Student: The target is a TPM domain-containing protein from Bacteria candidate phyla: MAKHPSWTRQFLSEADFDAVTRAIKTAESRTSAEIRVHLERRVPRRLLLGRAPDVMTRARHVFRRLGMHKTAERHGVLIYLALEDRRFAVVGDDGIHGRVGDPHWHRVRDLMVDKLRANAPREAIERGVEELGRALAEHYPRRPDDKNELSDEVSVS

The starting minibinder has 66 residues: MKYKDLKEYRRFILVYWGSDVETEEEFEEFVKKHPELSKYGEWHLSKDEDGEPYVYFEFDPDYKEQ

Computed backbone of the complex, before any changes:
Amino acid sequence: MAKHPSWTRQFLSEADFDAVTRAIKTAESRTSAEIRVHLERRVPRRLLLGRAPDVMTRARHVFRRLGMHKTAERHGVLIYLALEDRRFAVVGDDGIHGRVGDPHWHRVRDLMVDKLRANAPREAIERGVEELGRALAEHYPRRPDDKNELSDEVSVS
Amino acid sequence: MKYKDLKEYRRFILVYWGSDVETEEEFEEFVKKHPELSKYGEWHLSKDEDGEPYVYFEFDPDYKEQ
Repeated sequence: MAKHPSWTRQFLSEADFDAVTRAIKTAESRTSAEIRVHLERRVPRRLLLGRAPDVMTRARHVFRRLGMHKTAERHGVLIYLALEDRRFAVVGDDGIHGRVGDPHWHRVRDLMVDKLRANAPREAIERGVEELGRALAEHYPRRPDDKNELSDEVSVS
Repeated sequence: MKYKDLKEYRRFILVYWGSDVETEEEFEEFVKKHPELSKYGEWHLSKDEDGEPYVYFEFDPDYKEQ
């Protein structure tokens, strides 16, 4: 098992990473949708002069790199954080089209902001994943089929 | 990369929880410094439960590029 990059230790211990992985597995146990978390130190600076939506572009690239843009039969939500930039994004694919003003998306935002401001990134991610899991279970309940062995580990780059 | 390629990812919330924006005037200046996103959605100034301000952006789920 590879260690996480050293910069992550300012934010999450290895035990915290394990706890977040367990939270993802728990949330996914109720839904057929996939929930993934990706952490970066900063939004990549190579997008330097692209003053445009670098975070959104980056989140999309990560979404595709993780294989989350698969067919509509498997819906995905990505929580992306650039921890040193103090930015995060929550991204759902088109198959998870919600109504305008979906209170679950707004609640995830509010829960995560509260914990991130309190310097509790583990708790922020756990609460966000938990709320997403509840919301997704309402619309995409877990089928009793076997769970494949796809990794629920937190992605870091 | 163009935003029209992002229509399949229509639920974006981008949050800056470390912003120094505190007043409506500072928020207006912040929005002016981020013009590339304004046609795809809206920036908002909000407060957490302790009354501390933060900014976030919501992508317009109905956005379409001609």

How does it sit?

Tutor: Its first strand pairs with a target strand, with backbone hydrogen bonds from binder I13 and V15 to target V90 and F88. Binder Y9 rests against target R60, F63 and V91, while binder W17 lies among target R86, R87, F88, L116 and R117. All structures and effects on binding here are computed, not measured.

Student: With F12->P and E52->Y, would you call the binder stronger or weaker?

Tutor: Weaker, by prediction. Binder F12 touches target M56 and V91, and binder E52's backbone bonds to target R117; the variant has no reliable placement. Proline lacks a backbone NH and may disrupt the strand, but neither mutation is isolated.

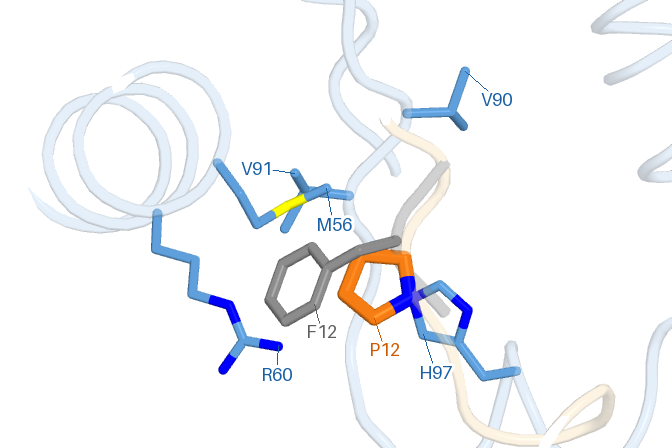
F12->P near target M56, V90 and V91, with the old side chain gray, the new one orange and target residues blue. Here and below, any dashes link polar atoms that lie close in one sampled model; the text goes by what most predictions agree on, which may be fewer bonds.

Student: Are L6->D, L37->A and Y54->E tolerated without loss of affinity?

Tutor: No, predicted affinity is lost. Binder L6 meets target R60, binder L37 grazes target M56, and binder Y54 contacts target D110 and V113. The variant's pose is uncertain, though lost hydrophobic surface or repulsion from target D110 could contribute.

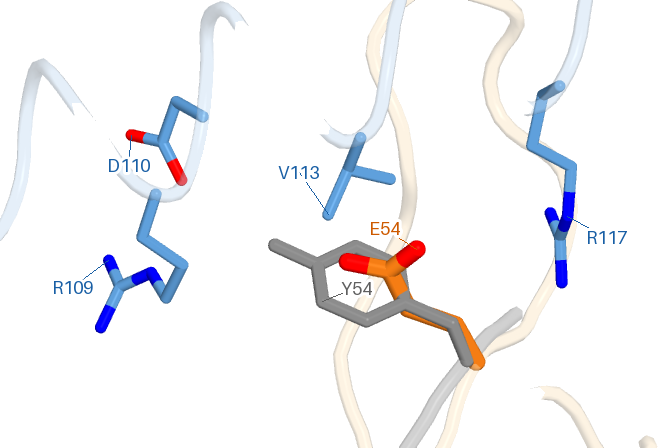
Y54->E laid onto the earlier pose, near target R109, D110 and V113.

Student: Would D5->E be a step backward?

Tutor: No, the prediction is more like standing still. Binder D5 bonds to target R60 through its backbone, which glutamate could also do, although the variant cannot be placed confidently.

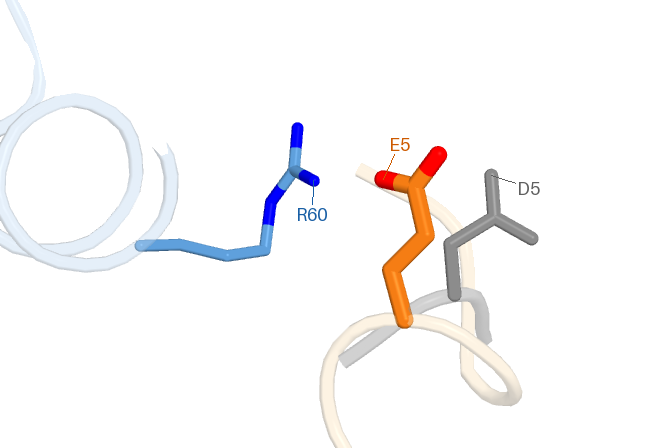
D5->E beside target R60.

Student: Rate R11->F, D50->S and K64->E for binding.

Tutor: Neutral, most likely, as modelled. Binder R11 contacts target G98 and W105, while the other two have no steady partner. With the new pose unresolved, contacts cannot explain the tie.

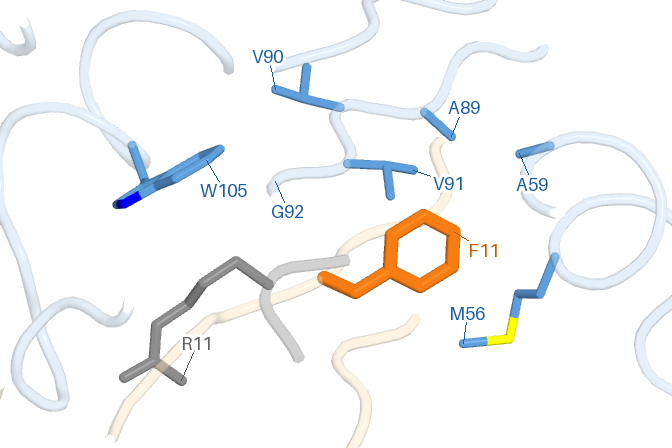
R11->F laid onto the earlier pose, near target M56, V91 and W105.

Student: Predict the direction in which R10->S and L37->I shift affinity.

Tutor: Neither; expected affinity is unchanged. Both old residues only brush the target. The serine bonds to the backbone of target D93 and H97, and the isoleucine meets target P53, so extra contacts need not bring a gain.

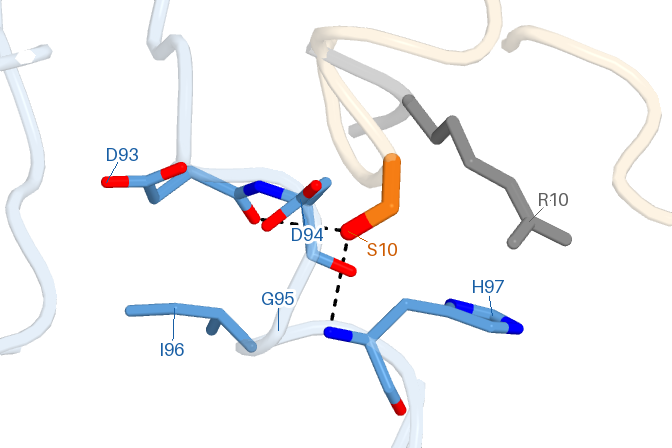
R10->S near target D93, D94 and H97.

Student: Would Y16->G make a stronger or weaker binder?

Tutor: Weaker, as computed. The tyrosine lies against target R87, and the variant has no dependable pose. Glycine removes the side chain and may also make the strand too flexible.

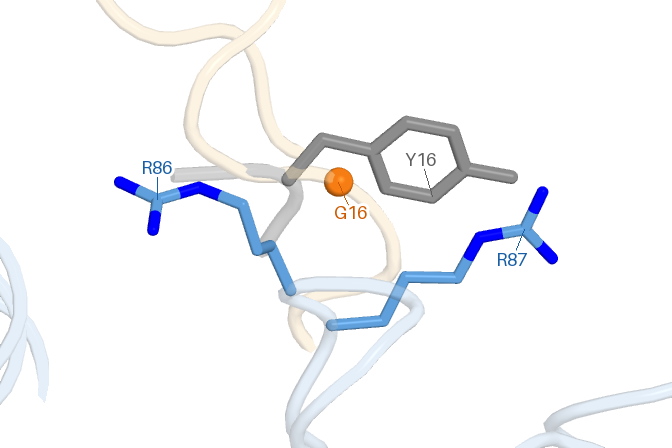
Y16->G laid onto the earlier pose, near target R86 and R87.

Student: Are Y9->Q, W17->F and G18->Y tolerated?

Tutor: No, predicted affinity falls. Both well-packed aromatics change, and bulk replaces a glycine that skims target R86. Poorer packing is plausible, but the pose is unclear and no single mutation can be blamed.

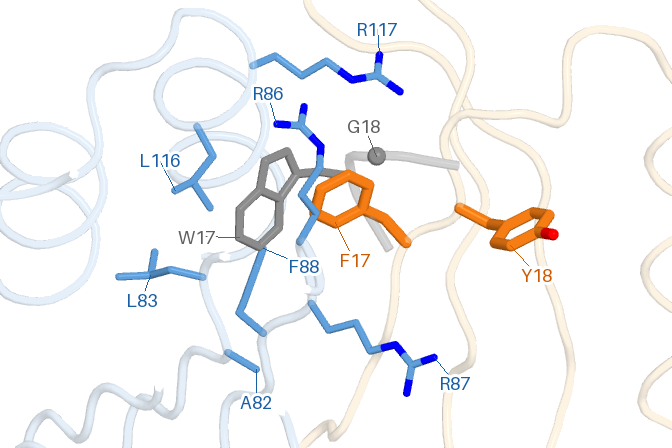
W17->F and G18->Y laid onto the earlier pose, near target R86, F88 and L116.

Student: Would E8->N, I13->M and L14->E be a step backward?

Tutor: No, a predicted step forward, and this replaces the start as the running best. Binder N8 keeps the backbone bond to target D94 but loses the salt bridge to target R64. Methionine adds packing against target V90, and the new glutamate pairs with target R87. Any of these could contribute.

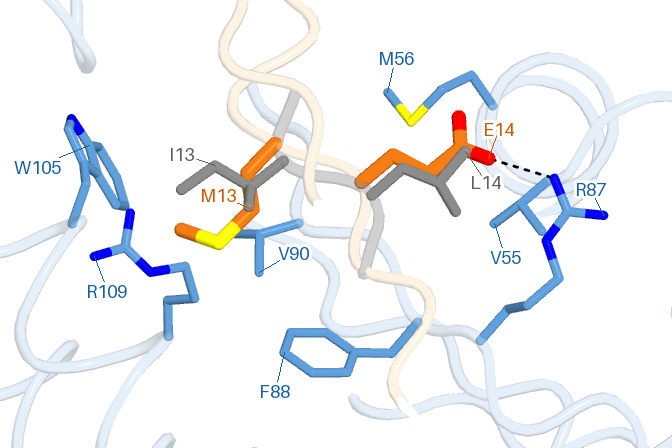
I13->M and L14->E near target V55, R87, V90 and W105.

Student: How would you rate V15->W with F59->S?

Tutor: Most likely very harmful to predicted binding. Binder V15 fits against target F88 and R109, and binder F59 touches target M56. The variant finds no convincing pose; tryptophan may crowd the paired strands, or serine may remove useful packing.

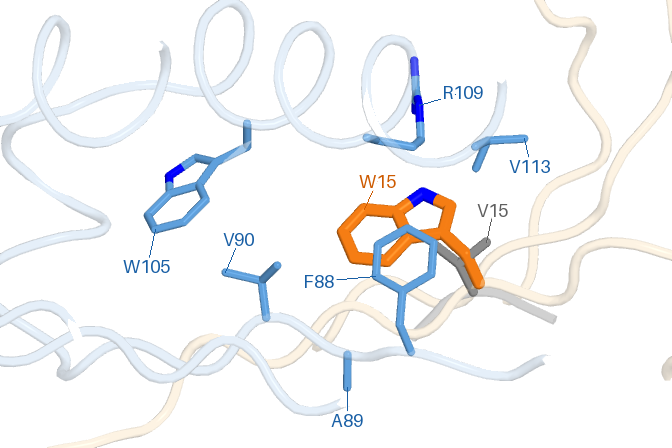
V15->W near target F88, R109 and V113.

Student: Which way do R11->F and K33->E shift affinity?

Tutor: Upward, by prediction, and both join the running best. Binder R11 by now touches target M56, whereas phenylalanine also reaches target R60 and V91, a largely hydrophobic patch that plausibly suits a ring. Binder position 33 has no steady contact either way. R11->F also appears in an earlier neutral variant, so its context or companions may matter.

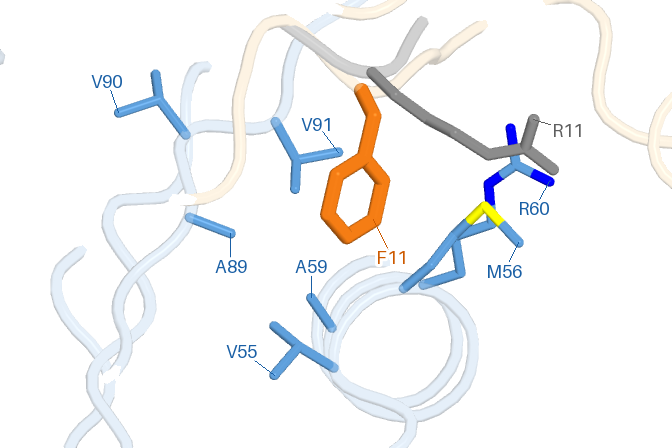
R11->F near target M56, R60 and V91.

Student: Stronger or weaker with L6->F, E36->T and F59->W?

Tutor: Much weaker, as modelled. Binder L6 and E36 touch target R60 and L49 respectively, while binder F59 now has no steady partner. Larger rings may fit poorly, but without a trustworthy pose the cause stays open.

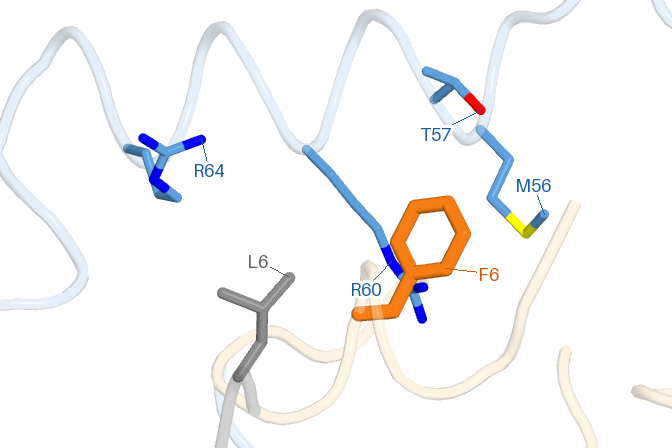
L6->F laid onto the earlier pose, near target T57, R60 and R64.

Student: Are E14->L and E49->S tolerated without loss of affinity?

Tutor: Yes, and predicted affinity even improves, so both carry forward. The restored leucine gives up the salt bridge to target R87 and lies against target V55 and M56. Serine replaces a negative charge near target D114 with a hydrogen bond to it. Hydrophobic fit and relieved repulsion may each help.

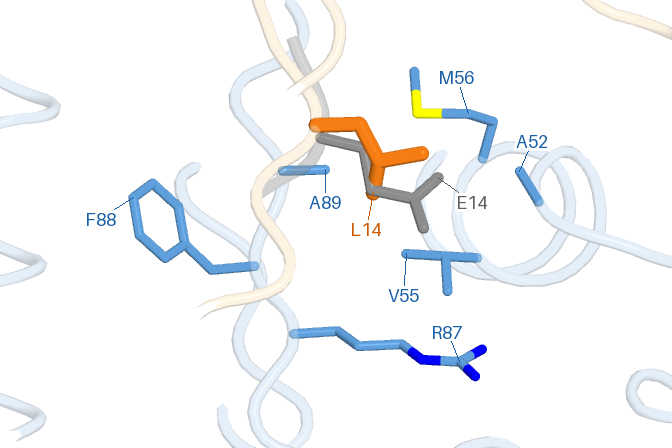
E14->L near target V55, M56 and R87.

Student: Would M13->I set the binder back?

Tutor: No, it is predicted to stand still, and methionine stays. Isoleucine keeps the backbone bond to target V90 but loses target F88, W105 and V108, at no apparent cost here.

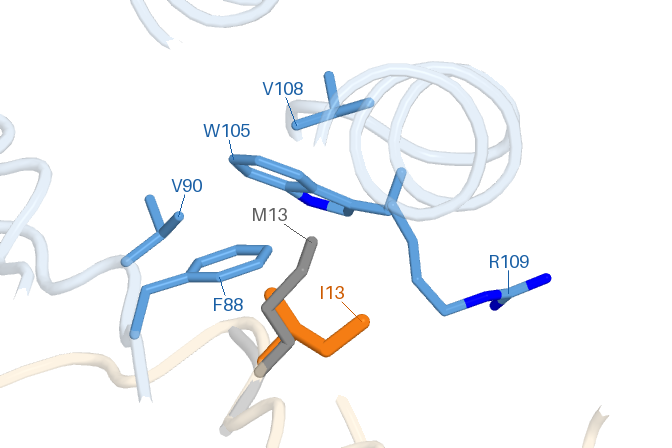
M13->I near target F88, V90, W105 and V108.

Student: Rate F12->W, V15->F and E36->W.

Tutor: Very harmful, the prediction suggests. Binder F12 and V15 now pair with target V90 and F88, and binder E36 touches target P53. The variant cannot be placed reliably, perhaps because larger side chains obstruct strand pairing.

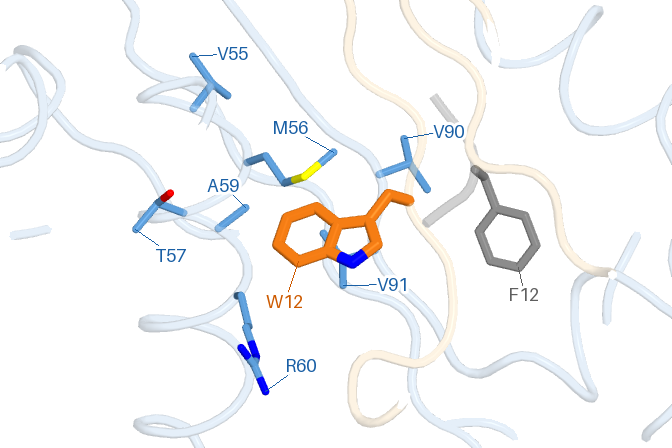
F12->W near target M56, R60, V90 and V91.

Student: Where do N8->S and Y16->D move affinity?

Tutor: In neither direction, as computed. Serine keeps the backbone bond to target D94, and aspartate still touches target R87. A ring seems dispensable at binder position 16, perhaps because an acid also suits the arginine.

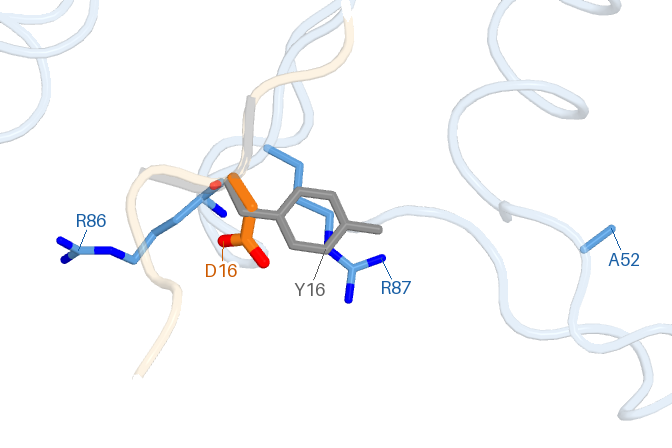
Y16->D near target R86 and R87.

Student: Would F12->V give a stronger or weaker binder?

Tutor: Stronger, by prediction, making a new running best. Valine keeps target V90 and W105 and exchanges target I96 for H97. Elsewhere, binder K7 gains hydrogen bonds to the backbone of target H69, T71 and R74. A compact, strand-favoring residue may let the neighboring loop settle.

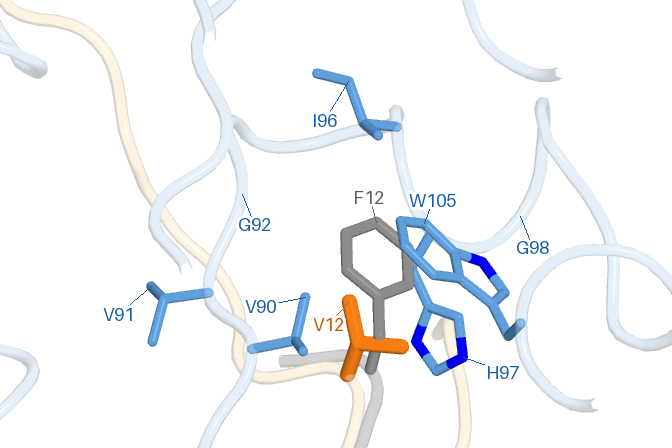
F12->V near target V90, H97 and W105.

Student: Are F11->I and Y16->D tolerated?

Tutor: No, expected affinity drops. Aspartate forms a salt bridge with target R87, but isoleucine loses target A59 and V91, and binder K7 loses its bonds to target H69 and D93. The earlier neutral variant containing Y16->D points suspicion at F11->I, without proving it.

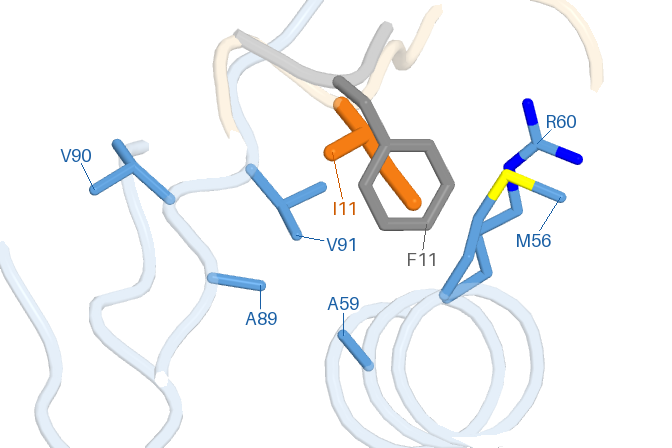
F11->I near target M56, A59, R60 and V91.

Student: Would M13->I be a step backward on this running best?

Tutor: Yes, predicted binding worsens greatly. Isoleucine keeps target V90 and R109 but loses target W105, and binder L14 loses target A89. The same mutation sheds that tryptophan contact harmlessly with binder F12 present, so methionine's reach may matter more beside the smaller V12.

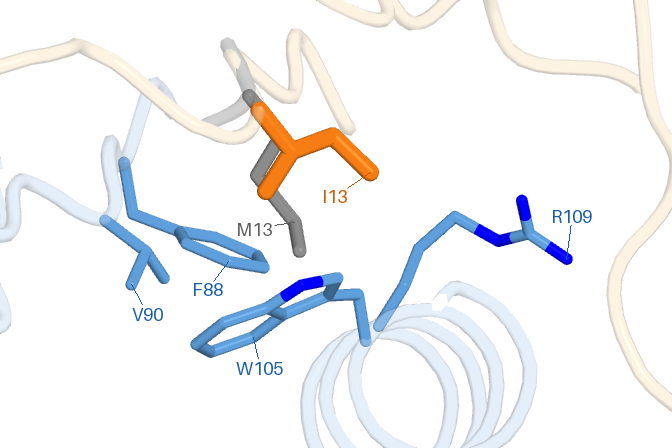
M13->I near target V90, W105 and R109.

Student: Which design is best overall?

Tutor: The one carrying E8->N, R11->F, F12->V, I13->M, K33->E and E49->S. It is predicted to bind far better than the start, with a confidently modelled interface: MKYKDLKNYRFVMLVYWGSDVETEEEFEEFVKEHPELSKYGEWHLSKDSDGEPYVYFEFDPDYKEQ

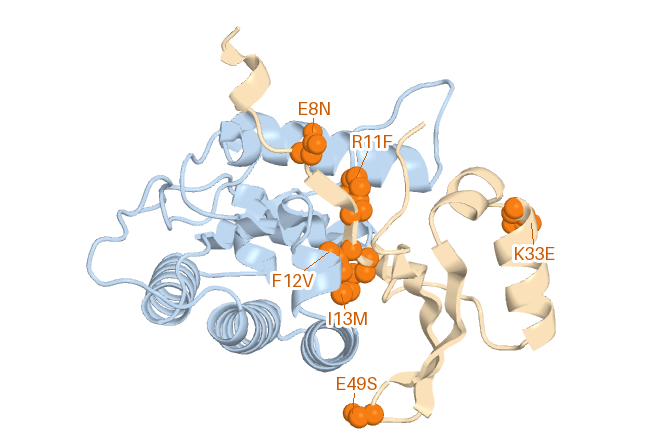
The final complex, with the target pale blue, the binder pale orange and side chains that differ from the start as orange spheres.

Student: What does this target want from a binder?

Tutor: The predictions favor a strand paired with target F88, V90 and G92. Binder Y9, F11 and L14 supply aromatic and hydrophobic cover around target V55, M56, F63 and V91. Compact valines suit binder positions 12 and 15, with a long, flexible M13 reaching target W105. At the strand's ends, binder W17 nestles against target L83, F88 and L116, and binder K7 bonds to the backbone around target T71. Near target D114, a small neutral hydrogen-bonding residue looks suitable at binder position 49, though that mutation is never isolated.

The predictions argue against glycine at binder position 16 and isoleucine at 13 beside V12. Less certainly, since these come with other mutations, they disfavor proline or tryptophan at 12, large rings at 15, and shrinking the aromatics at 9, 11 and 17.